# Editing a minibinder against a DUF3299 domain-containing protein

The surface this binder covers is built mostly from loops, rich in prolines and aromatic rings, with a short helical stretch alongside. It belongs to a DUF3299 domain-containing protein, possibly a single domain of it. Every structure here is computed, and every outcome comes from comparing predicted interfaces rather than from measurement.

Target: MDLEAGPVLMPLPTASDLEIERKVVSSADDPVELSWRALAALDYRTGEMSDQLRDLVGKPVKIPGFTVPLEDFASAATEFLLVPFVGACVHTPPPPPNQLVYVKMDEGRRAMMDGWNPVWLEGILHVEDVNSVYGSSSYRVVGMSVTPYS

Starting binder: GKEAILEFFLGLDEEELEELFEYFASKGGFEAFKEFMQEISEIFYEKLEDFDDEDHFKFSQKMRYLWKFYFYYKRMFKRRRRRRRRRRRRRRR

In silico complex, binder last:
Amino acid sequence: MDLEAGPVLMPLPTASDLEIERKVVSSADDPVELSWRALAALDYRTGEMSDQLRDLVGKPVKIPGFTVPLEDFASAATEFLLVPFVGACVHTPPPPPNQLVYVKMDEGRRAMMDGWNPVWLEGILHVEDVNSVYGSSSYRVVGMSVTPYS
Amino acid sequence: GKEAILEFFLGLDEEELEELFEYFASKGGFEAFKEFMQEISEIFYEKLEDFDDEDHFKFSQKMRYLWKFYFYYKRMFKRRRRRRRRRRRRRRR
Repeated sequence: MDLEAGPVLMPLPTASDLEIERKVVSSADDPVELSWRALAALDYRTGEMSDQLRDLVGKPVKIPGFTVPLEDFASAATEFLLVPFVGACVHTPPPPPNQLVYVKMDEGRRAMMDGWNPVWLEGILHVEDVNSVYGSSSYRVVGMSVTPYS
Repeated sequence: GKEAILEFFLGLDEEELEELFEYFASKGGFEAFKEFMQEISEIFYEKLEDFDDEDHFKFSQKMRYLWKFYFYYKRMFKRRRRRRRRRRRRRRR
């Protein structure tokens, strides 16, 4: 996927479009991409969220971002934060809770901690308050893979 | 307004970003730059629903570039202070 290509990839589906739109369903082999804009559609004080986000709770997603280790100097970790841009949490105050993702990798897997290069995080999305040393997150992901962003 | 500041920031190329860094450094040193980075981050979060994925990607690239530039210069200033201290000690001997 080339996010730099820039066109509006899909208009909002209409009733007639639904017959050909089978990609709404998320699966482990085809996780639905969630942008930080889509994650912003959770009101973390009330729990209200968009229909899109609600439909993806408990399902595989992929989220682009930057890793932040919970322990200083960690080069790899099983638990970490995903943030929308370099410097968040570490050099500037933490993002709001709906712009911070707590990640725990499944089955003890470890992910490389390189906060300078963006990654794709793939895993199971949960809407759940998680406190960390850097702040509160409204999202927890059970991580399945972390790969370079392209 | 805040939206206009963000649109201005998103429109800067790498050379213009370097000029922006130098502007803040000249006015109040590295602390003024860090305050700017905090402020632009807060504006970004407030206006996030107005962004598409391309705008978010552009923002993240500019933040990455500015932090790399900041750390490069901070390291160079640290080296200059250590060299100056060693020269002063040699002259006093």

The 93-residue binder meets the target through its third and fourth helices. Each candidate makes one edit to the running best, which begins as the starting design.

## 1. F59->E

Binder F59, in helix 4, rests against target F85. Should F59->E bind worse than the running best? Yes, it is predicted to bind far worse.

The candidate cannot be placed on the target with confidence. Putting a charge where two nonpolar rings meet is a likely cause.

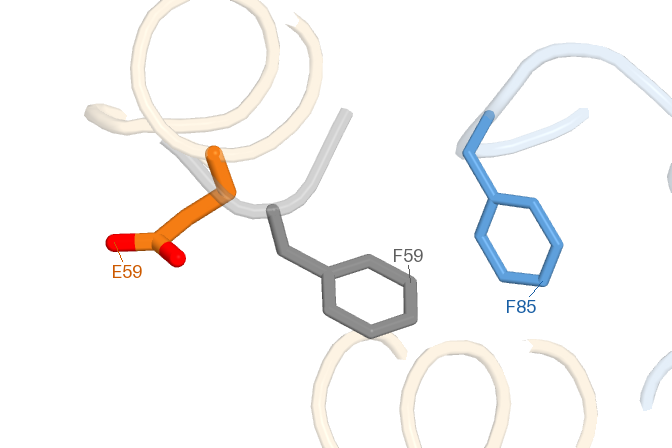
F59->E beside target F85, with the variant laid onto the earlier pose; in close-ups the old side chain is gray, the new one orange and target residues blue. These views use one predicted model apiece and draw its polar contacts as dashes; only those that persist from model to model count as bonds in the text.

## 2. S41->L

Binder S41, in helix 3, also touches target F85. Does S41->L reduce predicted binding? Yes, sharply.

No reliable binding arrangement emerges. Leucine suits an aromatic neighbor chemically, so the trouble is probably its size.

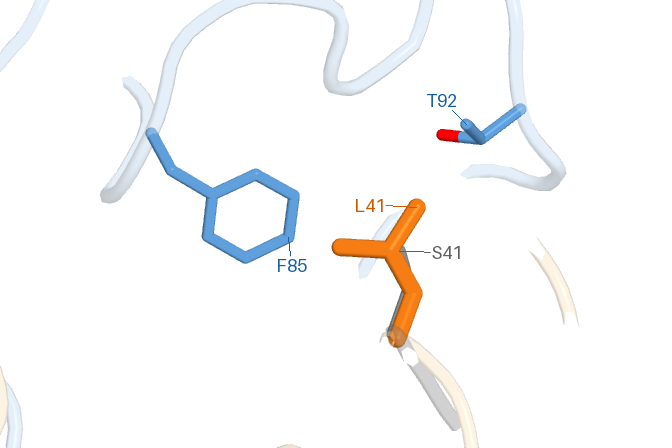
S41->L with target F85 and T92.

## 3. E49->D

Binder E49, in helix 3, grazes target R37 and A40. Is E49->D an improvement in modelled binding? No, it is a regression.

Aspartate only brushes R37, and binder L48 loses target W36. The charge is unchanged, so the shorter reach may matter, though such faint contacts explain little.

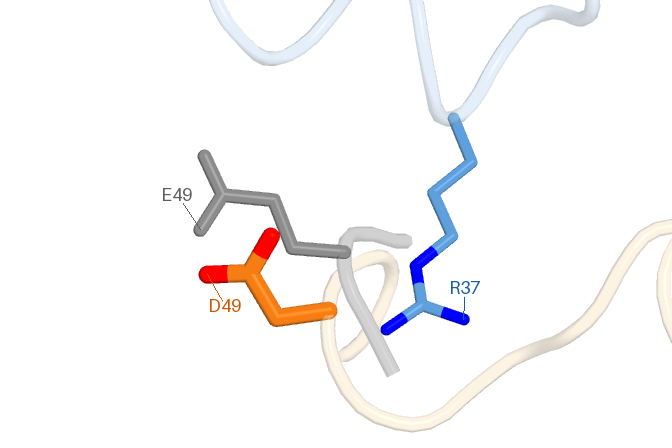
E49->D with target R37, the old binder laid onto the new pose.

## 4. R64->Y

Binder R64, in helix 4, lies against target V86 and W116 and hydrogen-bonds to N117 and the W116 backbone. Is the binder expected to bind better with R64->Y? No, worse.

Tyrosine still touches V86 and W116 but makes neither hydrogen bond, which plausibly contributes. The binder shifts, and a new bond from its S60 to the backbone of target P84 does not compensate.

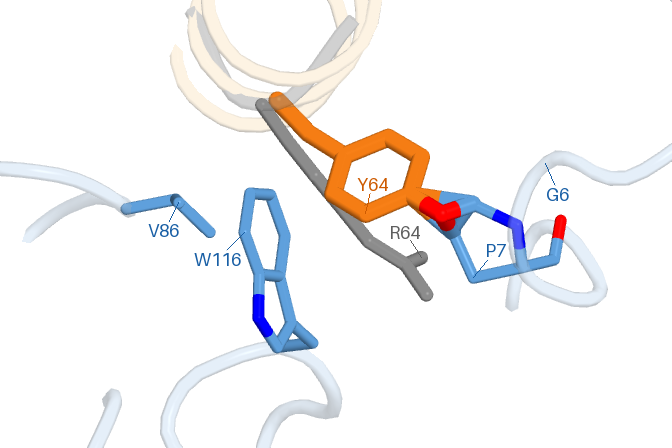
R64->Y with target G6, P7, V86 and W116, the old binder laid onto the new pose.

## 5. S41->I

The small binder S41 sits against target F85. Should we expect S41->I to bind worse than the running best? Yes, far worse.

Isoleucine touches F85 and T92, but binder L48 loses target W36 and binder F57 loses target Y149. Together with the leucine result, this suggests that bulk here keeps the helices from seating properly.

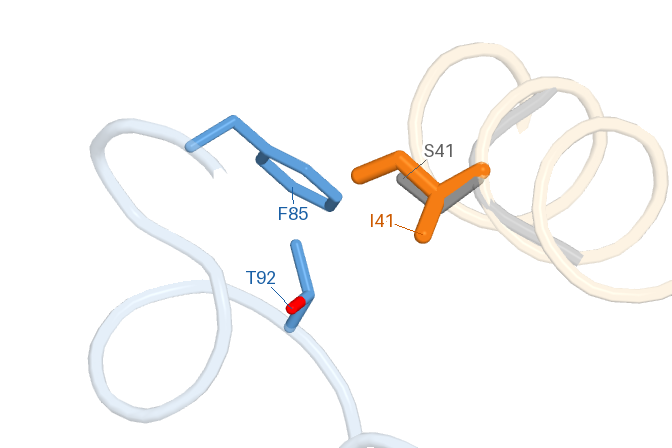
S41->I with target F85 and T92, the old binder laid onto the new pose.

## 6. F57->W

Binder F57, in helix 4, leans on target Y149. Does F57->W reduce computed binding? No, binding holds, though without a gain to carry forward.

Tryptophan keeps Y149 and also reaches P118. There appears to be room for a larger ring, but no reward for it.

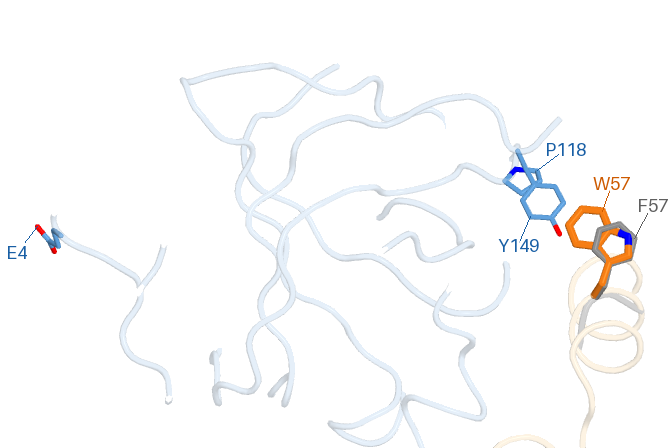
F57->W with target E4, P118 and Y149.

## 7. Y45->M

Binder Y45, in helix 3, fits against target F85, P95, P96 and Q99. Does Y45->M improve predicted binding? No, it is a large regression.

Methionine loses P95, and the binder moves. Its S41 gains target T92, but its F44 and L48 part from target F85 and W36, respectively. Flat rings stack well on prolines, so tyrosine probably holds this helix in a way a flexible chain cannot.

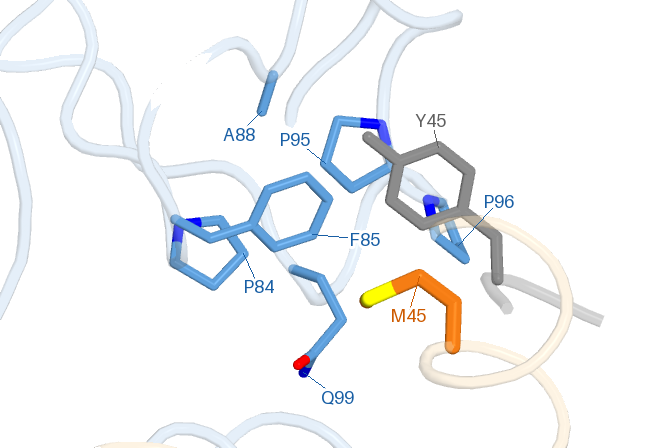
Y45->M with target P84, F85, A88, P95, P96 and Q99.

## 8. F71->Q

Binder F71, further along helix 4, touches target H91 and W116. Does the binder bind better in the model with F71->Q? No, about the same, so F71 stays.

Glutamine keeps W116 and gives up H91. The ring's contact with H91 therefore seems dispensable.

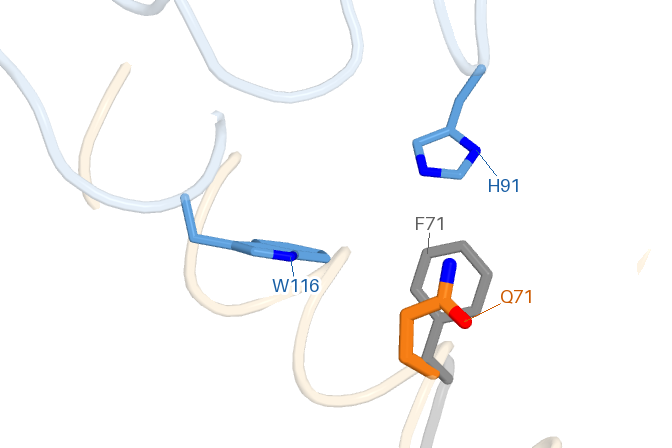
F71->Q with target H91 and W116.

## 9. S60->I

Binder S60, in helix 4, nestles against target F66 and F85. Is S60->I expected to bind worse than the running best? Yes, worse.

Isoleucine keeps only F66. Binder H56 loses its hydrogen bond to the backbone of target P84, and binder F57 loses target Y149. The branched side chain probably crowds a tight spot.

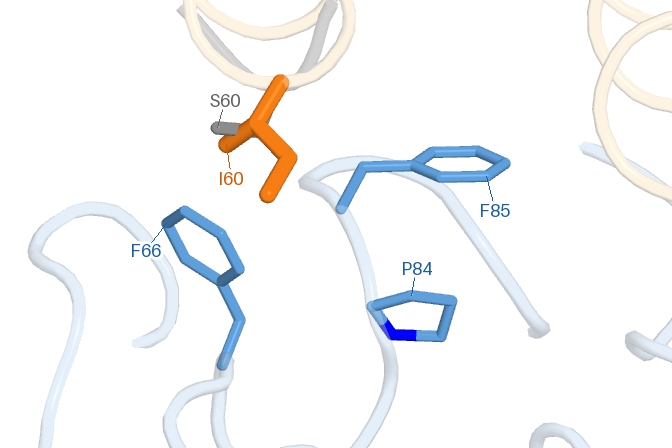
S60->I with target F66, P84 and F85.

## 10. L48->F

Binder L48, in helix 3, contacts target W36, R37 and Q99. Does L48->F reduce modelled binding? Yes, it does.

Phenylalanine keeps those partners and adds A40, while binder H56 loses its bond to target P84. The rigid ring may disturb the nearby fit; touching more of the target is not necessarily better.

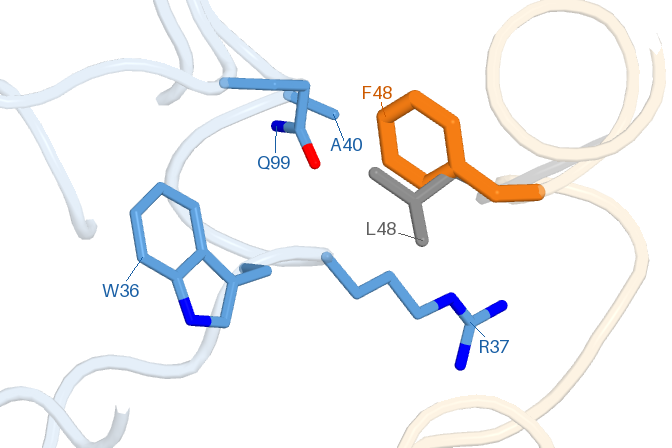
L48->F with target W36, R37, A40 and Q99.

## 11. H56->I

Binder H56, in helix 4, touches target W36 and hydrogen-bonds to the backbone of P84. Is H56->I an improvement in predicted binding? Yes, and the candidate becomes the running best.

Isoleucine trades both contacts for one with target R37, and binder F44 now reaches target P84. Closer nonpolar packing may outweigh the hydrogen bond. This also cautions against blaming that bond's loss for candidates 9 and 10.

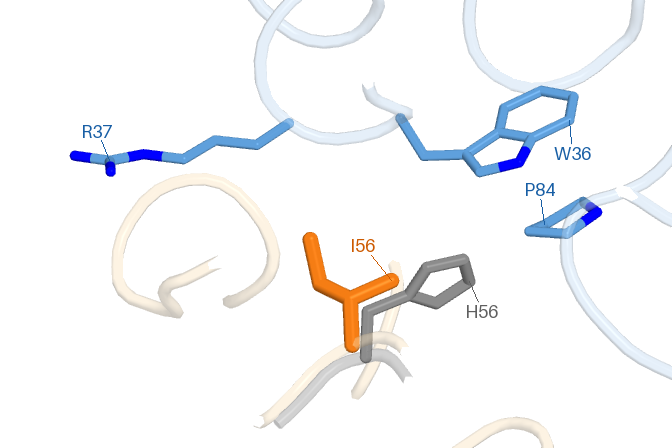
H56->I with target W36, R37 and P84.

## 12. D53->N

In the running best, now carrying I56, binder D53 in helix 4 hydrogen-bonds to target S35 and lies near the like-charged E33. Is binding predicted to be better with D53->N? No, far worse.

Asparagine keeps the S35 bond and removes the apparent repulsion, so these contacts do not explain the drop. The negative charge may serve another purpose, perhaps stabilizing the start of the helix or attracting nearby target arginines.

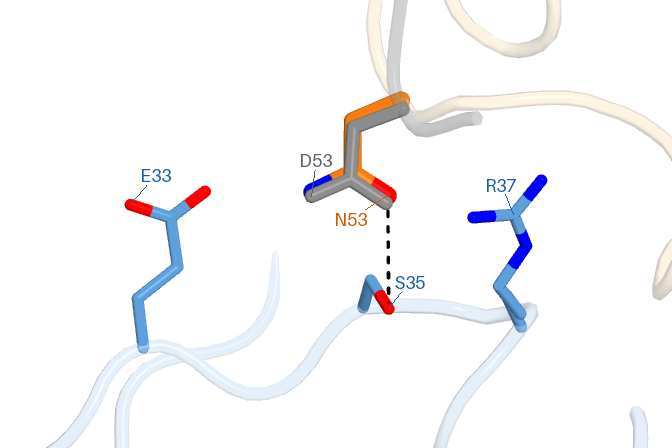
D53->N with target E33, S35 and R37.

## 13. R64->K

Binder R64 still touches target V86 and W116 and hydrogen-bonds to N117 and the W116 backbone. Should R64->K bind worse than the running best? Yes, the prediction is worse.

Lysine preserves the charge and all these contacts, although binder L48 loses target R37. The local contacts offer no explanation, but arginine's broad, flat tip may fit better than lysine's amine.

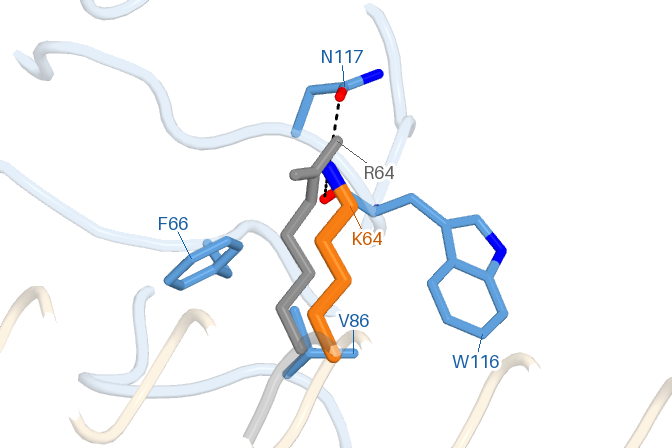
R64->K with target F66, V86, W116 and N117.

## 14. S60->W

Binder S60 occupies the space beside target F66 and F85. Does S60->W reduce expected binding? Yes, severely.

The prediction finds no dependable placement for this candidate. With isoleucine unfavorable and tryptophan more so, the space seems to admit only a small residue.

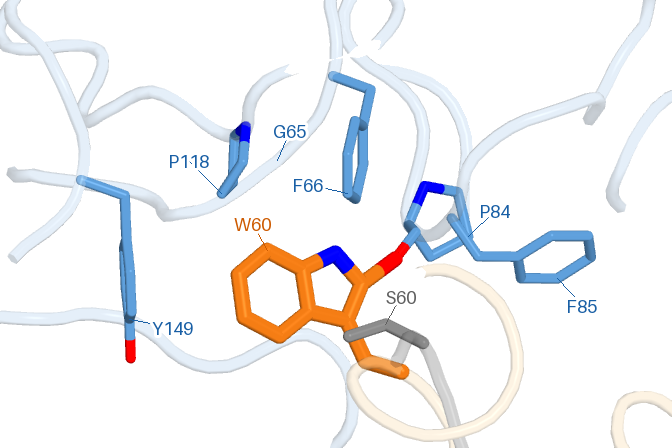
S60->W with target G65, F66, P84, F85, P118 and Y149.

## 15. D50->E

Binder D50, at the end of helix 3, has no consistent partner on the target. Does D50->E improve computed binding? No, it is neither better nor worse, and D50 stays.

Glutamate finds no lasting contact either, as one might expect of a conservative edit away from the interface.

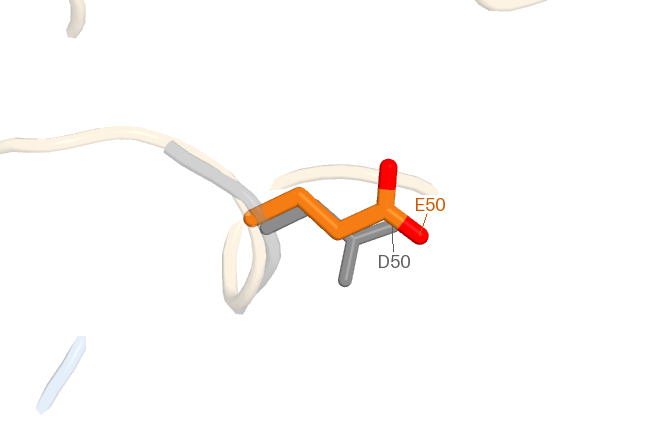
D50->E, with no target residue close enough to draw.

## 16. R64->Y

This edit is now made alongside I56, with binder R64 again touching target V86 and W116 and bonding to W116 and N117. Is the binder predicted to bind better with R64->Y here? No, far worse.

Tyrosine touches target L9, V86 and W116 but forms no hydrogen bonds. Binder L48 gains target A40, while binder F44 loses target P84 and binder S60 loses target F66. Taken with the lysine result, this suggests that arginine's shape and polar bonds both matter.

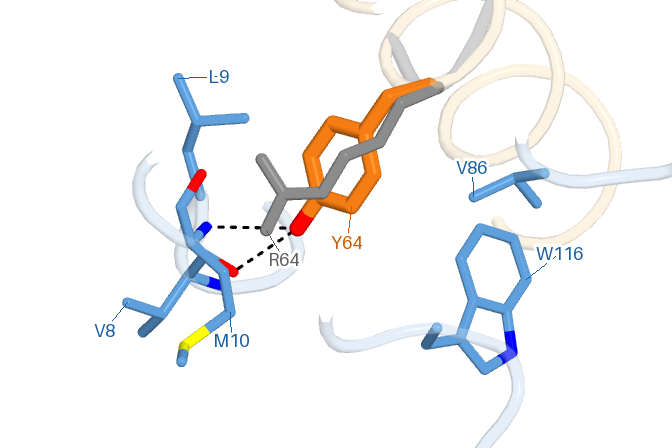
R64->Y with target V8, L9, M10, V86 and W116, the old binder laid onto the new pose.

## 17. F51->M

Binder F51, in the loop between helices 3 and 4, hydrogen-bonds through its backbone to target R37. Should F51->M bind worse than the running best? No, it is predicted to bind better, and it becomes the running best.

Methionine keeps the same backbone bond, so the contacts leave the gain unexplained. A more flexible side chain might help the loop settle.

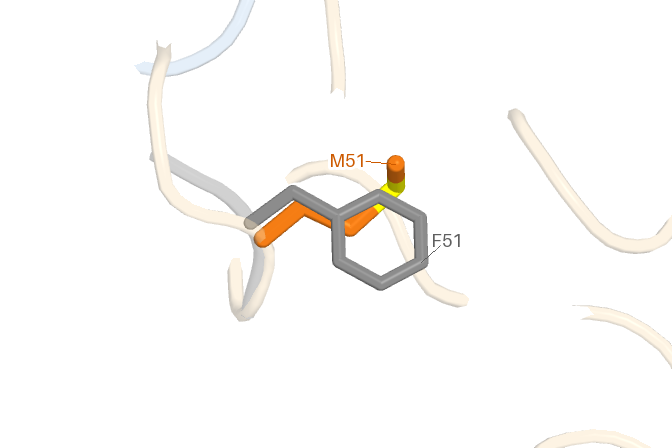
F51->M, the old binder laid onto the new pose, with no target residue close enough to draw.

## 18. Y70->F

In the running best, carrying M51 and I56, binder Y70 in helix 4 hydrogen-bonds to target E4. Does Y70->F reduce predicted binding? No, binding holds, and Y70 stays.

Without the hydroxyl, the ring has no stable target contact, and binder L48 exchanges target R37 for A40. The bond to E4 seems to contribute little.

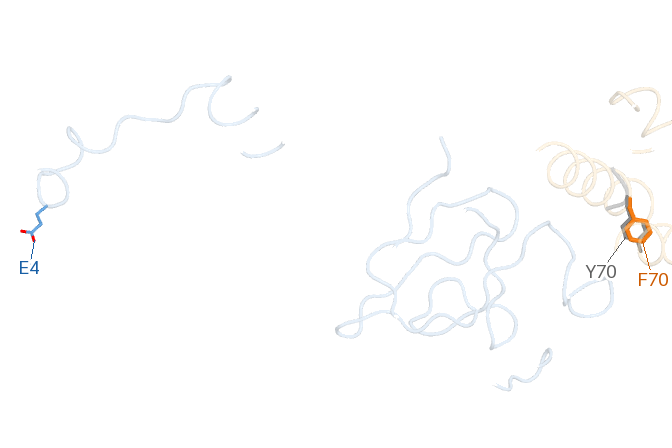
Y70->F with target E4.

## The resulting design

The best design overall is candidate 17, which combines H56->I and F51->M: GKEAILEFFLGLDEEELEELFEYFASKGGFEAFKEFMQEISEIFYEKLEDMDDEDIFKFSQKMRYLWKFYFYYKRMFKRRRRRRRRRRRRRRR

It is predicted to bind far better than the start, with a confidently modelled interface. Helix 4 also engages the target's N-terminal stretch, where binder Y65, F69 and Y72 make nonpolar contacts. Binder R64 and K68 form salt bridges with target D17, and binder D53 forms one with target R22, a possible clue to the value of its charge.

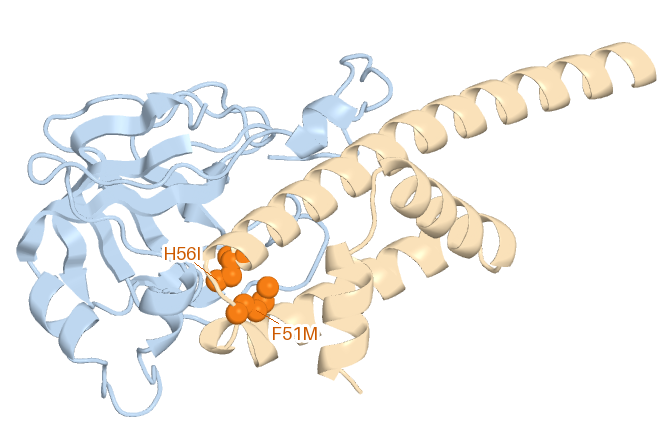
The final complex, with the target pale blue, the binder pale orange and side chains that differ from the start as orange spheres.

## What this target wants from a binder

The predictions favor a close, largely nonpolar fit around target F85. On the binder, that means aromatic rings at Y45 and F59 and small side chains at S41 and S60. Binder F44 and M63 also surround F85, and binder W67 lies against target V86, H91 and W116, but these positions are untested.

Near target R37, the predictions favor binder leucine at 48, glutamate at 49, methionine at 51, aspartate at 53 and isoleucine at 56. Facing target W116 and N117, they favor arginine at binder position 64. Binder positions 50, 57, 70 and 71 each tolerate the one edit tried.

The edits to avoid, by these predictions, add bulk at 41, 48 or 60, replace the ring at 45 or 59, shorten E49, neutralize D53 or swap R64 for lysine or tyrosine.